The starting design was an antibody Fv modelled against an ester cyclase, sitting mostly on the target's surface loops, with VH making most of the contacts.

Target sequence: MQTEQNKALYRQFVEEVFNRGNTSAIDELVAPDFVEHEELPPGVPSGREGVKQLSIMLRSAFPDLKATIDDILAEGDKVAARMTWRGTHKGEFMGIPPTGKSVSVGVIDVVRFAGDKFVEHWGLMDNASMMQQLGAVPAPGMVEA

Starting design: VH: DVQLQESGPGLVKPSQSLSLTCTVTGYSITSGIAWNWIRQFPGNKLEWMGYILSNGGTNYNPSLKSRISITRDTSKNQFFLQLNSVTTEDTATYYCAILFFAYQYWGQGTLVTVSA VL: DIVLTQSPTIMSVSPGEKVTLTCSASSSIERGLLYWYQQKPGSSPKVWIYSASKLASGVPARFSGSGSGTSYSLTISSMEAEDAASYFCLQKLQLPLTFGGGTKLELK

Co-folded model of the target and the binder:
Amino acid sequence: MQTEQNKALYRQFVEEVFNRGNTSAIDELVAPDFVEHEELPPGVPSGREGVKQLSIMLRSAFPDLKATIDDILAEGDKVAARMTWRGTHKGEFMGIPPTGKSVSVGVIDVVRFAGDKFVEHWGLMDNASMMQQLGAVPAPGMVEA
Amino acid sequence: DVQLQESGPGLVKPSQSLSLTCTVTGYSITSGIAWNWIRQFPGNKLEWMGYILSNGGTNYNPSLKSRISITRDTSKNQFFLQLNSVTTEDTATYYCAILFFAYQYWGQGTLVTVSA
Amino acid sequence: DIVLTQSPTIMSVSPGEKVTLTCSASSSIERGLLYWYQQKPGSSPKVWIYSASKLASGVPARFSGSGSGTSYSLTISSMEAEDAASYFCLQKLQLPLTFGGGTKLELK
């Protein structure tokens, strides 16, 4: 029951925040003392405010962002999700101006819950594939003419 | 405490190459974002020259594409500018920078004079 | 290339006056992709306004940014001596990134 509730909360976060751009849902779903374990861009604050700023930046970069949960697992107080993020690069992303290119990248998140709130996050995005699709690095094994 | 600092020769002869180093402290050049070179000419005009991404990919201003190379040494947390075949029109203050929304970090700049 | 035009090149303003600096683009810039920088002599540029209208940290509330499409403005509601500097716009819609030519704002 708790694991199913945690999965439902995670699905709600993905839909409201990533897919709909509803940043007010972050105040409802993320604890004020939330801990991010992934390295943030320089100057971005930690905690819940950082989650808001990163989600705004991501939606600005990819206004049509669609995160699809491909697998979701829960055990104890944690949820792990394997996702595919798709979007069209129409705004600044990590200091890269819009390229107009469409991207499809894999993401793995692990989130810890306390009660009905997100309290910790670990994540990995396939950054090499992202950069390749944005035209910044040639595909592995590709020879340029 | 992210800091960027440019270094290199302040005087370069025409037709030679300009080479500069940006030394980064307080943040890894392999983490996150685009690392830029920008120059400012006498008279204050600014020109974006190009960037290198955290994974080594590059993009250059087309006006410089045949002359510019941006590279890095991740073990020293440094990235480099090389500009070939310089003329007196390349005299400028050269900056390395992070240009990320409100979170921007610029080096102090280094003047490079191209003169016989 | 998107060309950004700032005029006049120099503007002299008395303390307490309202200042409006303009940046015109050769083609439409989508919202949120226009930046303003302040630069004082001997220093590197500092981001002042990002995403057309959002103030960078530590920027006084007398500053504001506005505009859309091809026309953008930086406004100072009441000129102060510390606001004397050069101001540049930058577009981040497409590569190459391009700066305006700048406006030097002087205290009269």

Numbering runs sequentially along each chain; residues marked VH or VL are the binder's, and the rest are the target's. Structures and outcomes alike were model predictions, so experiments might show different binding effects.

In CDR-H3, VH Phe100, VH Phe101 and VH Tyr103 gathered around the helical Met57. VH Tyr27 lay along the Glu39–Pro42 loop, VH Ala34 made a backbone hydrogen bond with Met94, and VL Tyr35 and VL Lys92 held Glu92.

The run began with VH Thr58Leu, at a CDR-H2 threonine that only grazed Ala136. The variant was superior by the score and became the running best. Leucine reached Met142, probably a good match for a longer nonpolar side chain, though VL Arg31 also gained contact with Lys90.

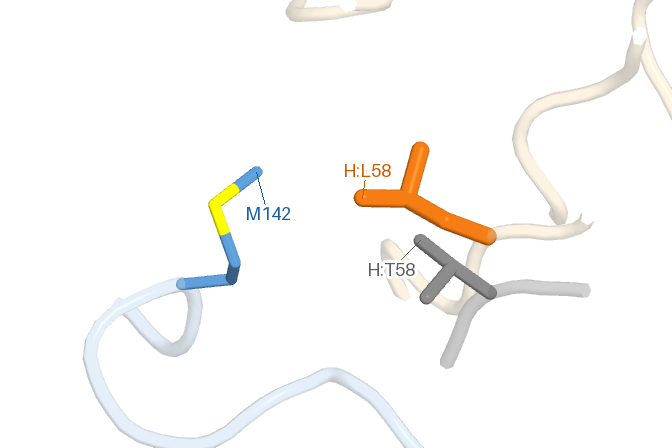
VH Thr58Leu beside Met142, with the old side chain gray, the new one orange and target residues blue. Here and below, any dashes link polar atoms that lie close in one sampled model; the description keeps to bonds found in a majority of the models.

VH Tyr103Phe removed the hydroxyl from a ring resting on Gly43, Val44 and Met57. It was far inferior by the score, and the binder could no longer be placed reliably. A polar group may be needed here: the tyrosine had hydrogen-bonded to Gln53 in the starting design, although that bond was not evident in the running best.

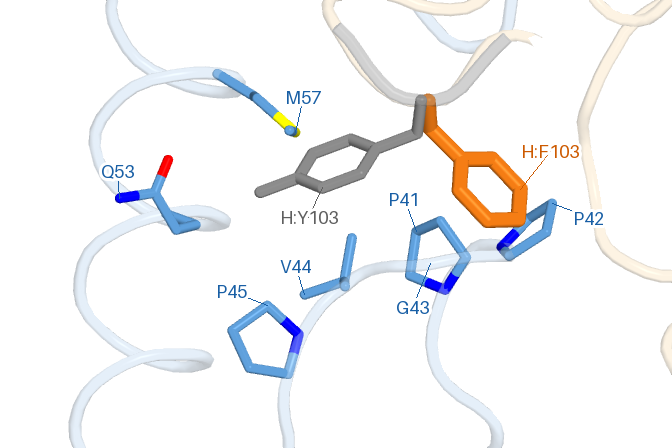
VH Tyr103Phe, overlaid on the earlier pose, with Pro41–Pro45, Gln53 and Met57.

VH Tyr51Phe made the same substitution in CDR-H2, where the tyrosine lay against Pro97. The score rated it about level, and the running best stood. Phenylalanine only brushed Gly95 and Pro97, suggesting that neither the hydroxyl nor snug contact mattered much here.

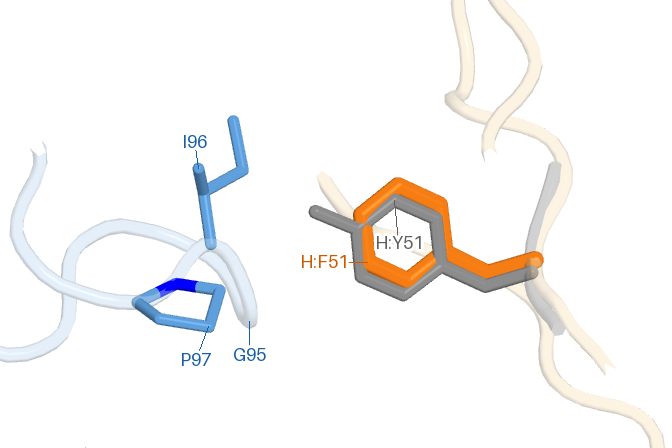
VH Tyr51Phe near Gly95, Ile96 and Pro97.

In CDR-H1, VH Ser31Tyr replaced a serine that hydrogen-bonded to Glu39. This proved far inferior by the score, with no dependable pose. A large ring probably could not fit where the short hydroxyl met the carboxylate.

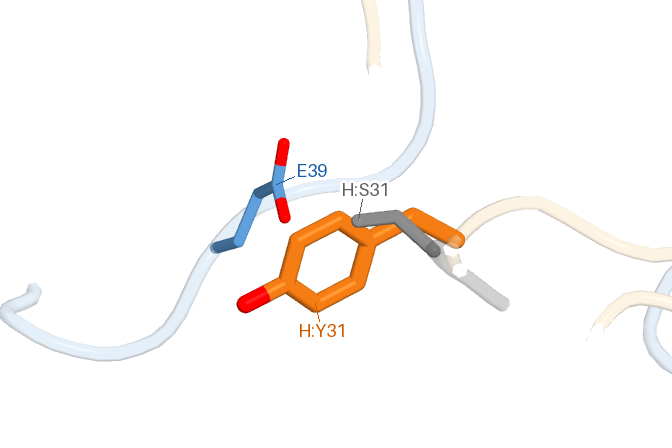
VH Ser31Tyr, overlaid on the earlier pose, beside Glu39.

VH Gly57Lys added a long, charged side chain where CDR-H2 skimmed Val137 and Pro138. By the score it was far inferior, and the complex was again uncertain. Lysine may have crowded this nonpolar stretch, or the turn may have needed glycine's flexibility.

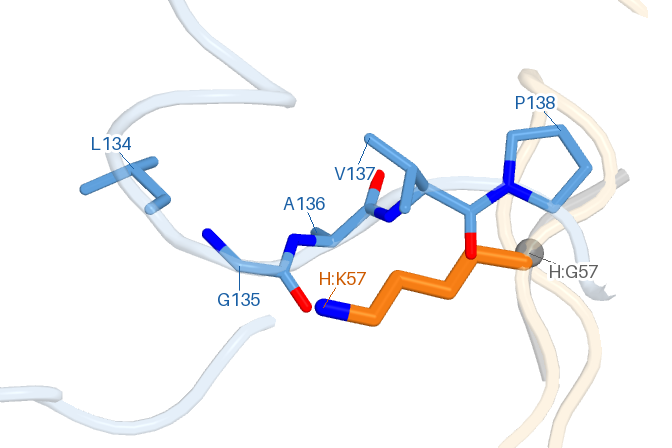
VH Gly57Lys, overlaid on the earlier pose, with Leu134–Pro138.

Next came VH Phe100Tyr/VL Arg31Glu. The phenylalanine sat among Pro41, Met57 and Met94, while the CDR-L1 arginine touched Pro63 and Lys90 and hydrogen-bonded to the Lys90 backbone. The pair was superior by the score and was carried forward. Tyrosine kept the old contacts, added Glu92 and Phe93, and hydrogen-bonded to the Met94 backbone. The glutamate had no lasting contact, and VH Leu58 picked up Ala139. A fuller fit or the removal of a positive charge near Lys90 might have helped, but neither change was tested alone.

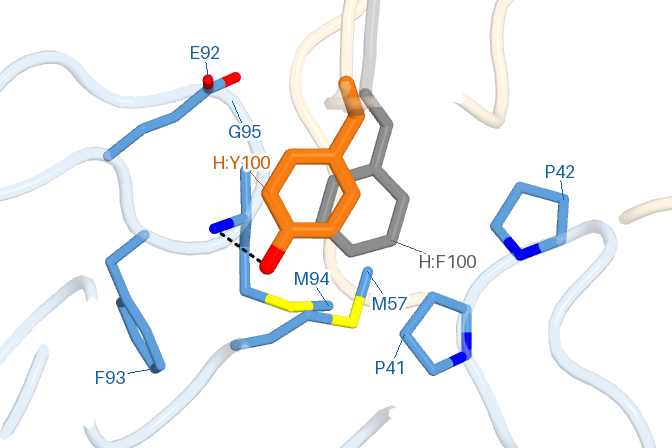
VH Phe100Tyr among Pro41, Pro42, Met57 and Glu92–Gly95.

VH Asn59Glu altered a CDR-H2 residue with no persistent target contact. Superior by the score, it became the running best. The glutamate stayed clear too, while VH Ile33 lost Pro42 and VH Leu58 lost Ala139, so the contacts did not explain the gain.

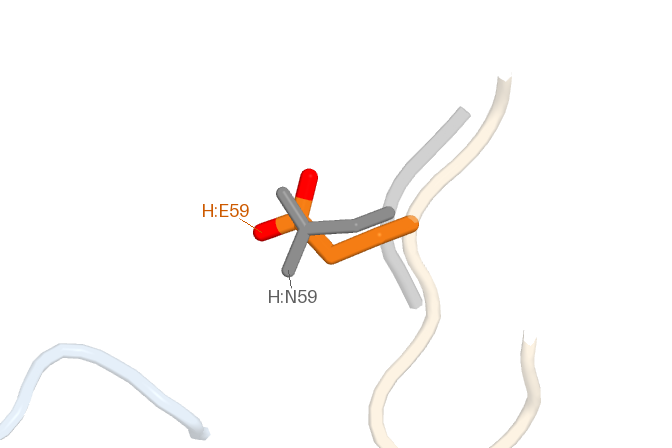
VH Asn59Glu, with no target residue near enough to draw.

VH Phe101Met/Ala102Pro changed neighbours in CDR-H3: the phenylalanine leaned on Met57 and Glu92, and the alanine made no regular contact. The variant was far inferior by the score. Methionine made only a backbone hydrogen bond to Glu92, and proline grazed Gln53 and Met57. VH Tyr100 traded Glu92 and its Met94 hydrogen bond for Pro42, VH Tyr103 bonded to the Gly43 backbone, and VH Tyr27 lost its bond to Leu40. Either change could have reshaped the loop.

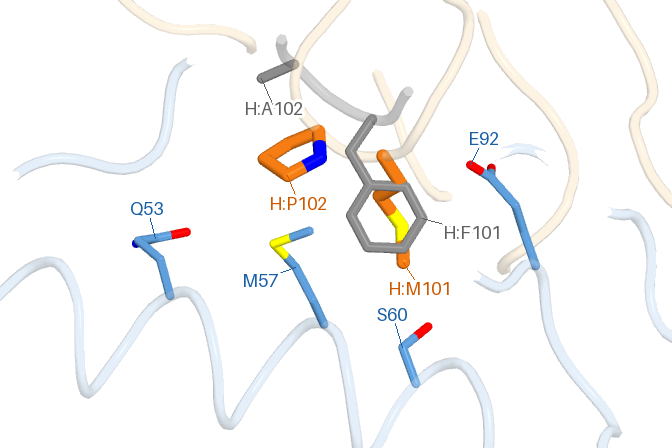
VH Phe101Met/Ala102Pro with Gln53, Met57, Ser60 and Glu92.

VH Tyr100Leu replaced the ring that spanned Pro41, Met57 and Glu92–Met94 and bonded to the Met94 backbone. It was comparable by the score, and tyrosine stayed. Leucine retained only Met57 and Met94, while VH Ile33 regained Pro42. Nonpolar contact with the two methionines seemed to be the position's main job, with the hydrogen bond dispensable.

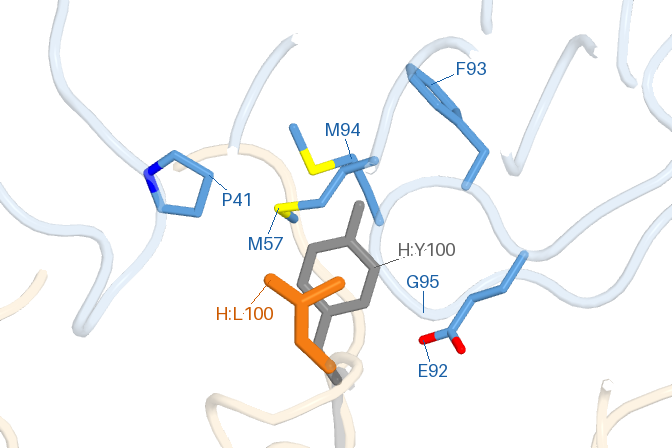
VH Tyr100Leu with Pro41, Met57 and Glu92–Gly95.

In VH Ala34Pro/VL Leu93Gln, the outgoing alanine touched Gly95 and paired with the Met94 backbone, and the CDR-L3 leucine skimmed Pro97 and Pro98. The score placed this variant far inferior. Glutamine kept the light contacts and proline kept Gly95, but the backbone bond vanished, as did contacts including VH Ile33 with Met94. Proline has no amide hydrogen to donate, making it the likelier cause, though it was not isolated.

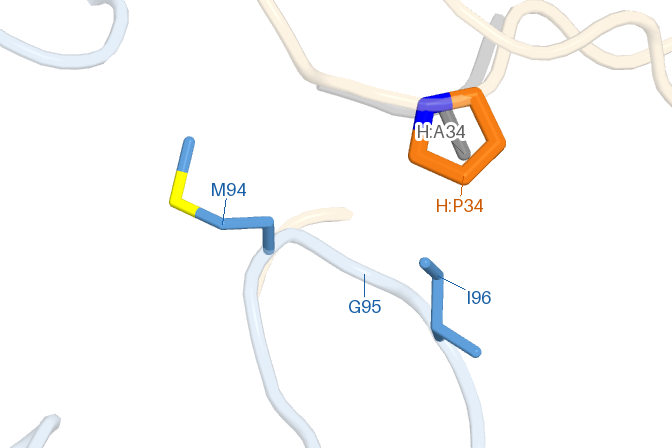
VH Ala34Pro beside Met94, Gly95 and Ile96.

VH Gly56Asn/Tyr105Asn exchanged a CDR-H2 glycine lightly touching Pro138 and Met142, and a CDR-H3 tyrosine lying on Pro42. The result was inferior by the score. The asparagines only brushed Pro138 and Pro42 respectively, and framework VH Arg72 lost a salt bridge with Glu144. Aromatic rings suit proline's flat surface, so losing one plausibly contributed.

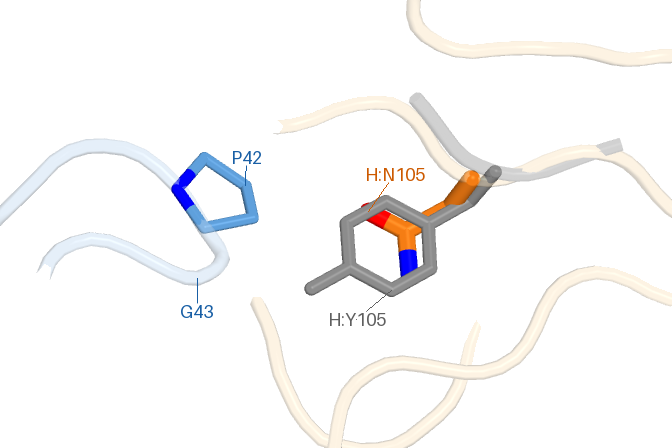
VH Tyr105Asn near Pro42 and Gly43.

VH Leu99Gln put a polar side chain in place of a CDR-H3 leucine that just reached Glu92. It came out far inferior by the score. The binder shifted, glutamine found no stable partner, VH Tyr27 left Pro41, and VH Tyr100 lost Glu92 and its Met94 bond. The leucine probably supported the loop from within.

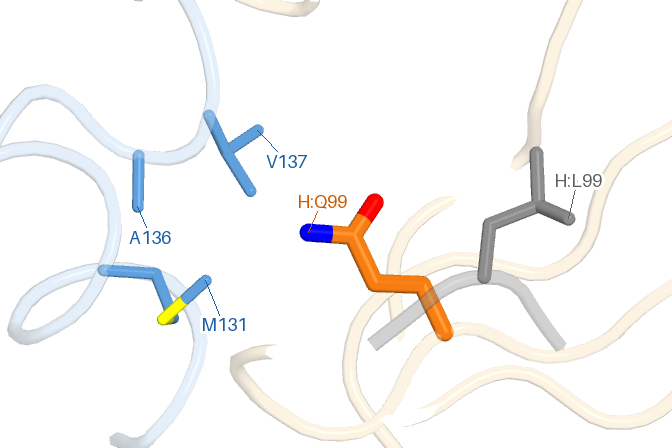
VH Leu99Gln, with the old binder overlaid on the new pose, near Met131, Ala136 and Val137.

VH Asn55Asp/Tyr103His changed a CDR-H2 asparagine that bonded to the Ala136 backbone and touched Pro138, along with the tyrosine covering Gly43–Pro45 and Met57. By the score, the pair was inferior. Aspartate, unable to donate a side-chain hydrogen bond, only grazed Met131. Histidine lay along Pro42–Val44 and bonded to Gln53 but lost Pro45 and Met57. The VH Leu53 contact with Ala136 and the VH Arg72 salt bridge also went. Either change might have been responsible, though the surviving pose fitted a preference for a polar ring at VH position 103.

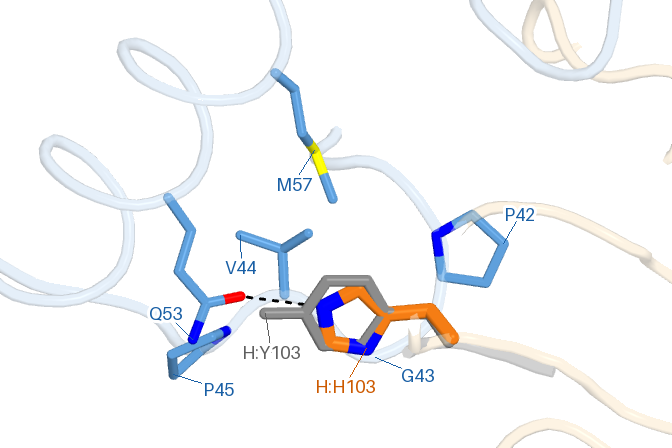
VH Tyr103His with Pro42–Pro45, Gln53 and Met57.

VH Gly56Ala/Tyr100Glu revisited the glycine near Pro138 and Met142 and the tyrosine between Met57 and Met94. This combination was far inferior by the score, and the pose moved. Alanine made only glancing contacts. Glutamate kept Met57 and bonded to the Gly95 backbone, but lost Met94 and sat close to Glu92. Charge repulsion in a largely nonpolar site was a likely cause, although the alanine could have contributed.

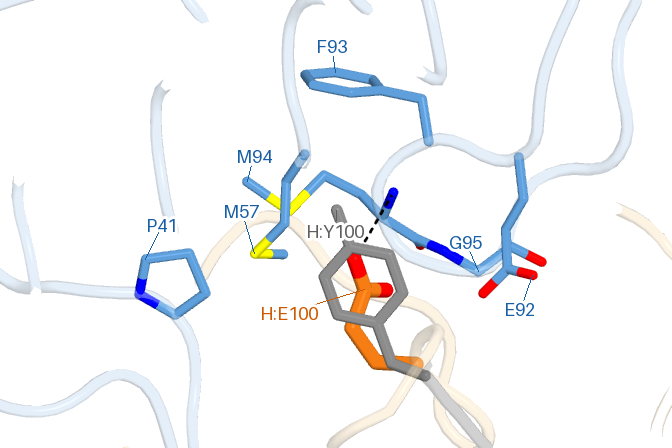
VH Tyr100Glu with Pro41, Met57 and Glu92–Gly95.

VH Leu53Pro/Phe101Met replaced the CDR-H2 leucine against Ile96 and Ala136 and the phenylalanine against Met57 and Glu92. It was far inferior by the score. Proline scarcely reached Ala136, methionine only skimmed the ring's former partners, and VH Val2 and VH Tyr103 lost Pro42 and Pro45 respectively. Both sites loosened, so the cost could not be assigned to one.

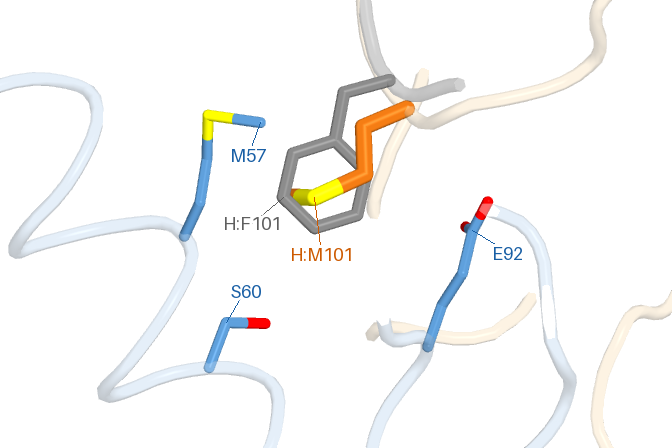
VH Phe101Met near Met57, Ser60 and Glu92.

The best design overall carried VH Thr58Leu/Asn59Glu/Phe100Tyr and VL Arg31Glu. It was far superior to the start by the score, with a confidently predicted interface, although VH Leu58 no longer showed a clear contact with Met142.

Final design: VH: DVQLQESGPGLVKPSQSLSLTCTVTGYSITSGIAWNWIRQFPGNKLEWMGYILSNGGLEYNPSLKSRISITRDTSKNQFFLQLNSVTTEDTATYYCAILYFAYQYWGQGTLVTVSA VL: DIVLTQSPTIMSVSPGEKVTLTCSASSSIEEGLLYWYQQKPGSSPKVWIYSASKLASGVPARFSGSGSGTSYSLTISSMEAEDAASYFCLQKLQLPLTFGGGTKLELK

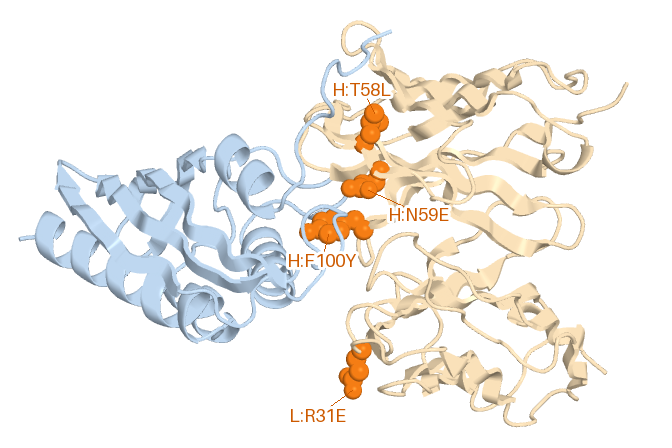
The final complex, with the target pale blue, the binder pale orange and the changed side chains as orange spheres.

For this target, the predictions favored nonpolar cover over methionines and prolines, edged with hydrogen bonds. Around Met57 and Met94, that meant tyrosine or leucine at VH 100 and tyrosine at VH 103, with leucine at VH 99 apparently supporting the loop. They also favored a small hydrogen-bonding residue at VH 31 for Glu39, glycine at VH 57 and leucine at VH 58. Paired changes pointed less firmly to keeping VH Phe101 on Met57, VH Tyr105 on Pro42, VH Leu53 on Ile96, and the hydrogen bonds of VH Ala34 and VH Asn55. VL Tyr35 and VL Lys92 held Glu92 in the final model but were never varied. The predictions argued against bulk at VH 31 or 57, removing the VH Tyr103 hydroxyl and, more tentatively, placing an acid beside Glu92 or proline in the contacting loops.